# Substitutions in a nanobody against ribosomal protein bS16

The target was bacterial small ribosomal subunit protein bS16.

Target sequence: MSTKIRLARRGKRNRPAYSVIVISDEKDGRGDVIEILGYYDPLKEPPVFEVKDDRVIYWLKVGAQPSNTVKSFIKKRGLFNQINAD

Starting nanobody (VHH), numbered sequentially along the chain: EVQLVESGGGLVQPGGSLRLSCAASGFTFDDYVMSWVRQAPGKGLEWVATIMPGDGETDYVDSVKGRFTISRDNAKKSLYLQMNSLRAEDTAVYYCAAVELGGGYGGELRKYRGQGTLVTVSS

Every statement about binding came from a prediction of the interface, with structures and outcomes alike computed rather than measured.

1. D59P/G103N underperformed the starting sequence in silico. Binder D59 in CDR2 had only grazed target N81, and G103 in CDR3 had lain lightly against target L60 and the G63–P66 loop. The variant could not be placed reliably on the target, and those faint contacts did not explain why.

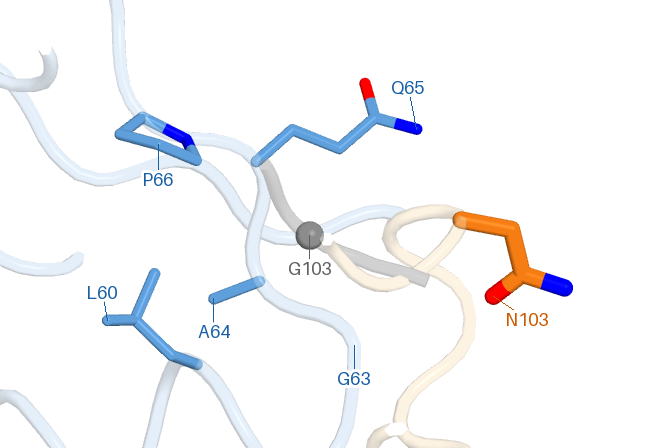
G103N overlaid on the parent pose near target L60 and G63–P66, with the old side chain gray, the new one orange and target residues blue. Each close-up shows one of several predicted models, with close polar atoms joined by dashes; the text counts only contacts that most of the models share.

2. M52I/G104L lowered predicted affinity and left the binding pose uncertain. Binder M52 in CDR2 had rested against target K75, while G104 had skimmed target L60, G63 and Q65. Isoleucine branches close to the backbone and may have followed the lysine chain less easily than flexible methionine.

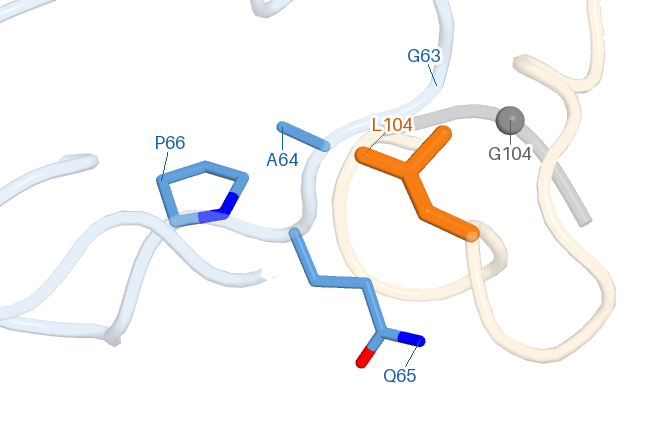
G104L beside target G63, A64, Q65 and P66.

3. With T50S/L101Y, the modelled interface deteriorated. In the parent sequence, T50 had hydrogen-bonded to target N81 and L101 had packed against target F80. Serine kept a hydroxyl and tyrosine offered a ring for packing, yet no dependable pose emerged, and neither substitution could be singled out.

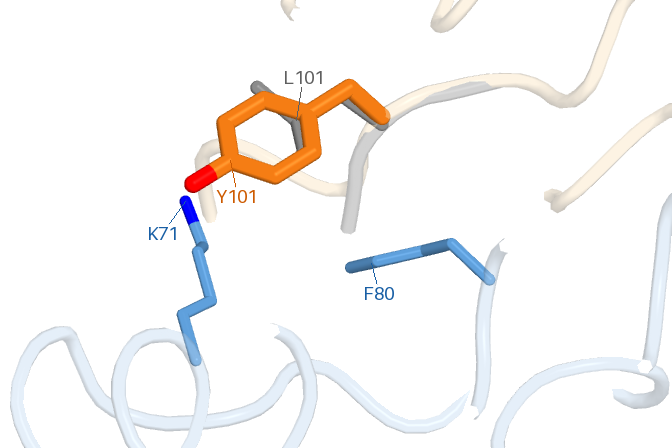
L101Y overlaid on the parent pose near target K71 and F80.

4. V33L/L109I was predicted to be harmful. Binder V33 in CDR1 had contacted target F80 and made a backbone hydrogen bond to target N84. Binder L109 had lain against target L60 and K61, bonding backbone to backbone with the latter. The variant had no convincing pose despite staying hydrophobic, which suggested that shape mattered at one or both sites.

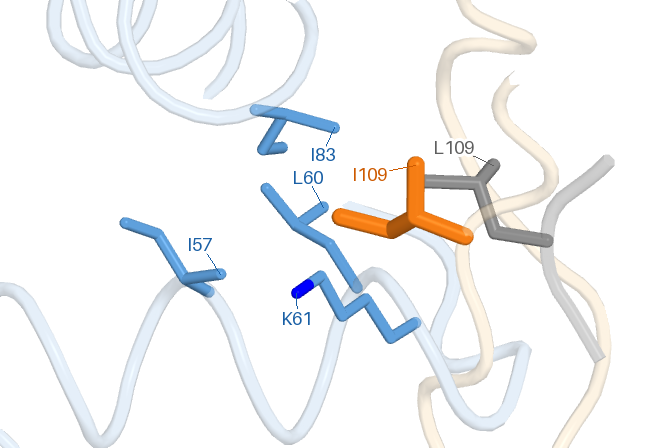
L109I overlaid on the parent pose near target I57, L60, K61 and I83.

5. L101I/G104L left predicted affinity about the same and was not carried forward. Binder I101 packed against target F80 as leucine had, and L104 only brushed target G63. Because G104L was tolerated here, M52I became the likelier cause of the loss in variant 2.

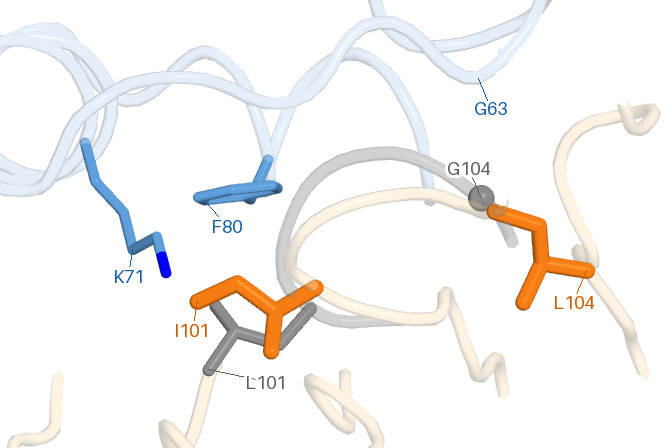
L101I/G104L with target G63, K71 and F80.

6. Predicted affinity was lower for A98L/L109E, which lacked a reliable pose. Binder A98 had made only marginal contact with target N84. Glutamate at binder position 109 might have paired with target K61, but it also brought charge to where leucine had covered hydrophobic target L60. Either that mismatch or the added bulk at position 98 could have been responsible.

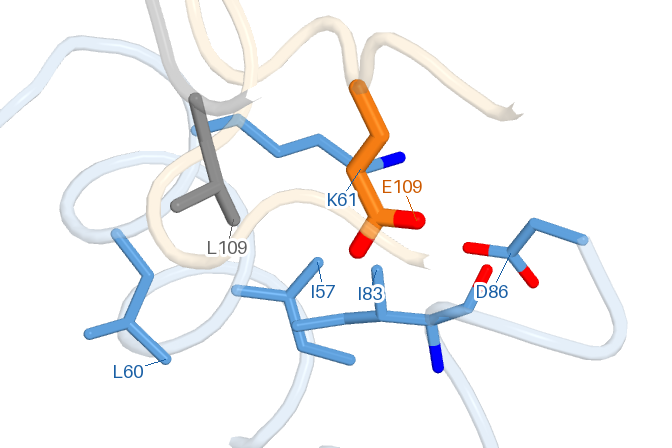
L109E overlaid on the parent pose near target I57, L60, K61, I83 and D86.

7. E57D/G102Y was predicted to be harmless, with no clear gain. The shorter binder D57 preserved both the packing and the salt bridge with target K75. Binder G102 had scarcely reached target P66, K71 and F80, whereas Y102 leaned on K71 and hydrogen-bonded to it. Despite these new contacts, the parent sequence stayed unchanged.

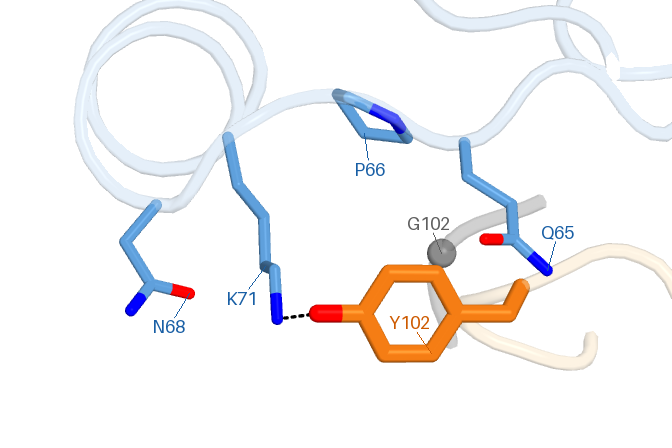
G102Y with target Q65, P66, N68 and K71.

8. T50E/L101D underperformed in silico, with no trustworthy pose. It replaced the binder threonine that had bonded to target N81 and the leucine that had covered target F80. A carboxylate was probably a poor partner for that phenyl ring, although the loss of T50, shared with variant 3, could also have accounted for the result.

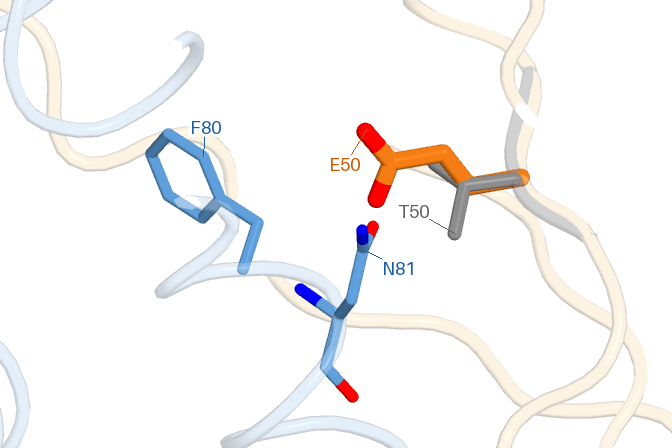
T50E overlaid on the parent pose near target F80 and N81.

9. M52F/G102S outperformed the parent sequence in silico and replaced it. Binder F52 kept methionine's contact with target K75 and also reached target F80, while S102 gave a hydrogen bond to target K71. A backbone hydrogen bond to target N84 shifted from binder V99 to A98. Packing between aromatic rings was a plausible source of the gain, especially as a bond to K71 had not sufficed in variant 7, but neither substitution was tested alone.

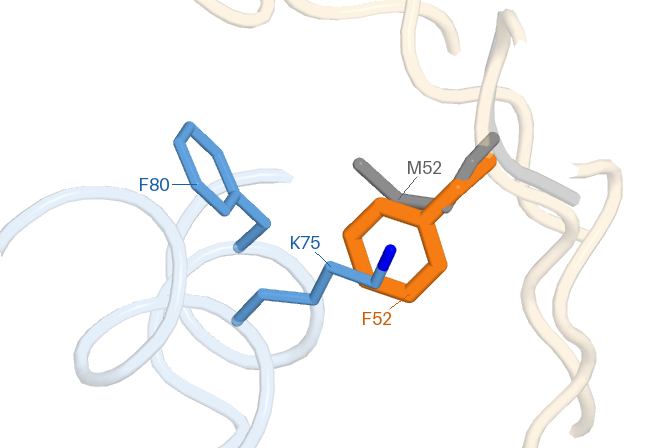
M52F with target K75 and F80.

10. The modelled interface deteriorated with G103W/Y105T. Where glycine had hardly met the target, binder W103 spread across target L60, G63–P66, K71 and F80. Binder T105 grazed target M1 and S2, whereas the tyrosine had had no consistent partner. However, the hydrogen bonds from binder A98 to target N84 and from binder S102 to target K71 disappeared, so the wider packing may have come at the cost of polar fit.

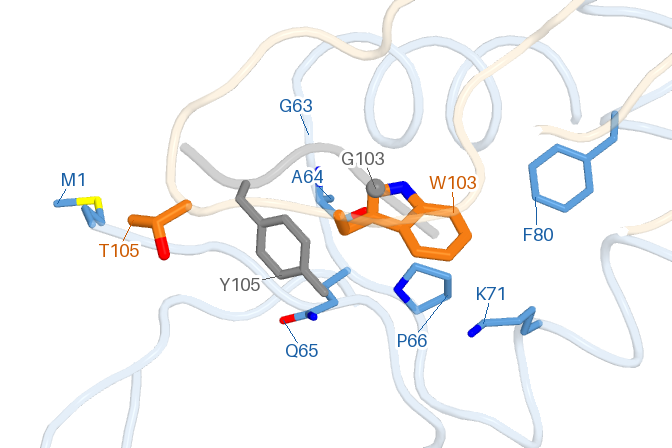
G103W/Y105T with target M1, G63–P66, K71 and F80.

11. V99L alone lowered predicted affinity. The binder's valine had sat against target I83 and N84, and leucine contacted I83 and F80 instead. Binder K111 gained packing with target I83, but binder V33 lost its contact with target F80, and the same A98 and S102 hydrogen bonds vanished. The longer side chain appeared to push its neighbours out of register.

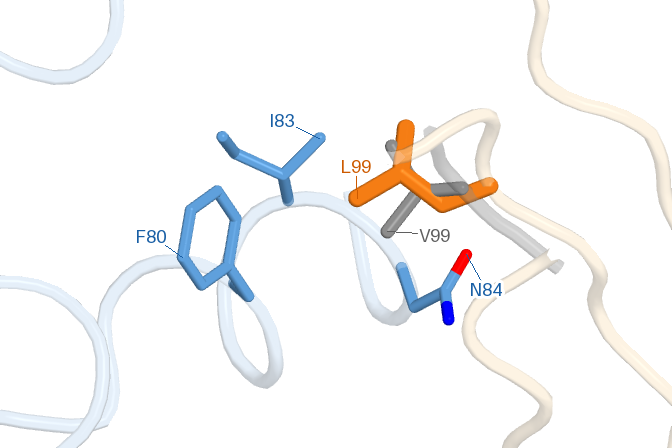
V99L with target F80, I83 and N84.

12. G103P/G104S was predicted to be helpful, and both substitutions entered the parent sequence. Both glycines had made only glancing contacts. Binder P103 now settled against target G63 and Q65, with a backbone hydrogen bond to Q65, while S104 had no persistent partner. Replacing flexible glycines may have held CDR3 in a shape suited to this target loop, though the two contributions were not separated.

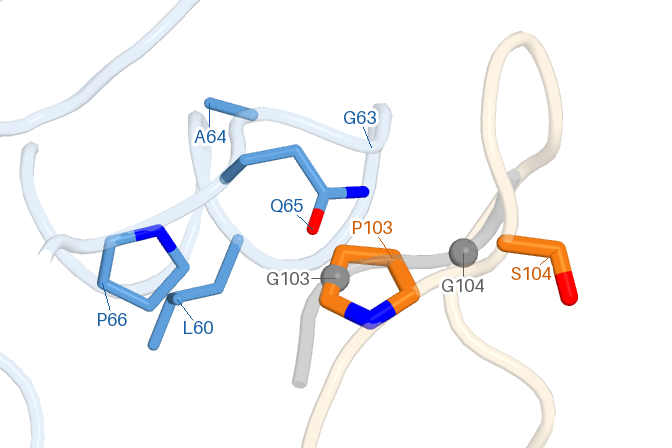
G103P/G104S with target L60 and G63–P66.

13. For V99Q/L109W, predicted affinity was far lower and the pose was unresolved. Binder V99 had packed against target I83 and N84, and binder L109 against target L60 and K61. One aliphatic side chain became polar and the other much bulkier, and either change could have spoiled a close fit to these helical residues.

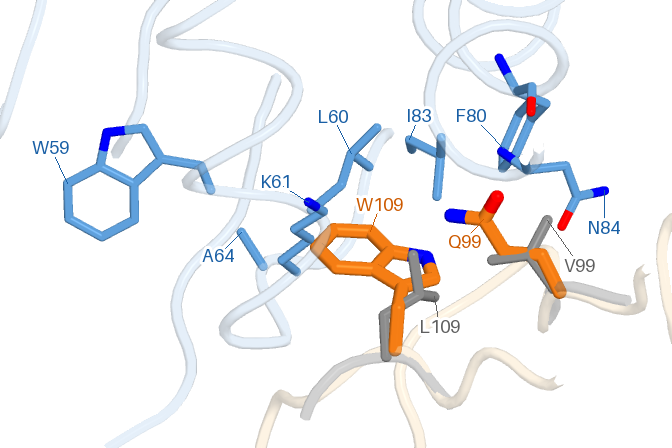
V99Q/L109W overlaid on the parent pose near target W59, L60, K61, A64, F80, I83 and N84.

14. D59T/K111M underperformed by a wide margin in silico. In the parent sequence, D59 had hydrogen-bonded to target N81 and K111 to the backbone of target I83. Methionine removed a positive charge close to target K61, but also the amine available for hydrogen bonding. No credible pose remained, suggesting that one or both polar contacts mattered more than relief of the repulsion.

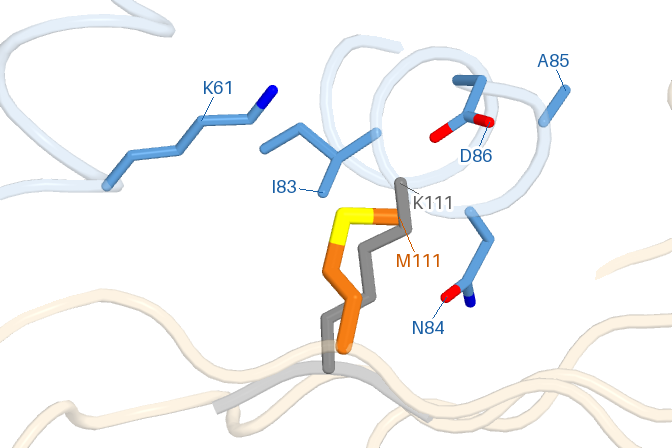
K111M overlaid on the parent pose near target K61 and I83–D86.

15. With A97I/S104T, the modelled interface deteriorated sharply and the binder could not be positioned with confidence. Binder A97 had fitted against target N84, while S104 had had no lasting target contact. Crowding by the larger isoleucine seemed the simpler explanation, although threonine might also have altered the loop's shape.

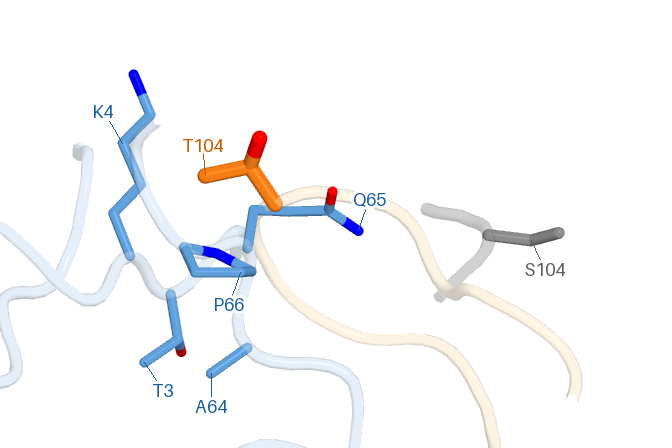
S104T overlaid on the parent pose near target T3, K4, A64, Q65 and P66.

16. L101W raised predicted affinity and was carried forward. The binder's leucine had contacted target K71 and F80, and tryptophan kept both while extending to K75. Further packing appeared between binder E57, P103 and L109 and target K75, P66 and I83, respectively. This gain belonged to a single substitution, probably because the broad indole could cover both the phenyl ring and the aliphatic stems of the lysines.

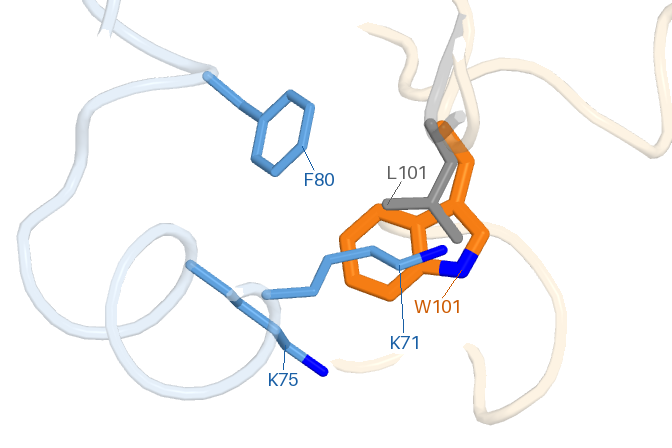
L101W with target K71, K75 and F80.

17. G54A made no appreciable difference to predicted affinity, and the parent sequence was retained. Neither glycine nor alanine at this CDR2 position made sustained contact with the target, consistent with a site outside the interface that had room for a methyl group.

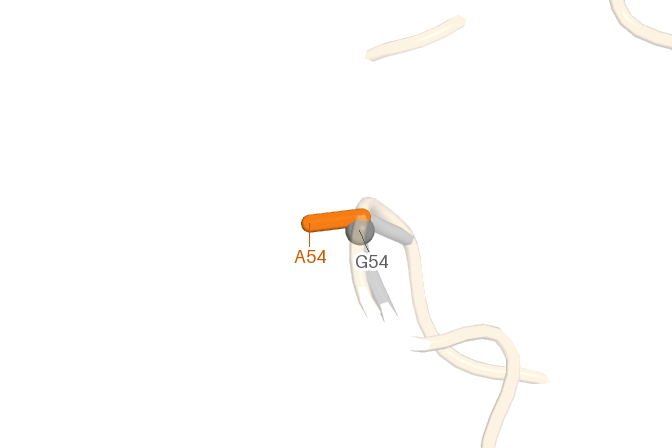
G54A, with no target residue close enough to be drawn.

The best design overall was variant 16, which carried M52F/L101W/G102S/G103P/G104S and far outperformed the starting sequence in silico.

Final sequence: EVQLVESGGGLVQPGGSLRLSCAASGFTFDDYVMSWVRQAPGKGLEWVATIFPGDGETDYVDSVKGRFTISRDNAKKSLYLQMNSLRAEDTAVYYCAAVEWSPSYGGELRKYRGQGTLVTVSS

Its interface was predicted with moderate confidence. The model also showed a salt bridge from binder D55 to target K75, a backbone hydrogen bond from binder S104 to target Q65, and binder Y105 resting against target S2.

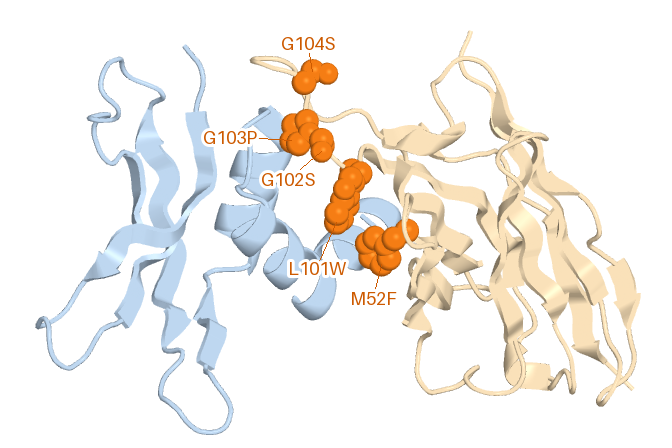
The final complex, with the target pale blue, the binder pale orange and side chains that differ from the start as orange spheres.

Taken together, the predictions favored aromatic side chains at binder positions 52 and 101 over target K71, K75 and F80, flanked by acidic residues at 55 and 57 for K75 and a serine at 102 for K71. Against the target's G63–P66 loop they favored proline at binder position 103, tested together with serine at 104.

The rest of the modelled interface relied on residues present from the start. Compact binder V33, S35, A97, A98 and V99 surrounded target N84, polar binder T50 and D59 bonded to target N81, and framework W47 and V37 packed against target N81 and A85. Binder L109 supplied aliphatic packing at target L60, K61 and I83, while basic binder K111 and R113 bonded to the target's C-terminal backbone.

The predictions argued most directly against enlarging binder V99. On the weaker evidence of paired substitutions, they also disfavored added bulk at binder positions 33, 97, 98 and 103 beyond that proline, acidic residues at 101 or 109, and replacement of T50, D59, L109 or K111. Added packing was favored only where the surrounding hydrogen bonding was largely preserved.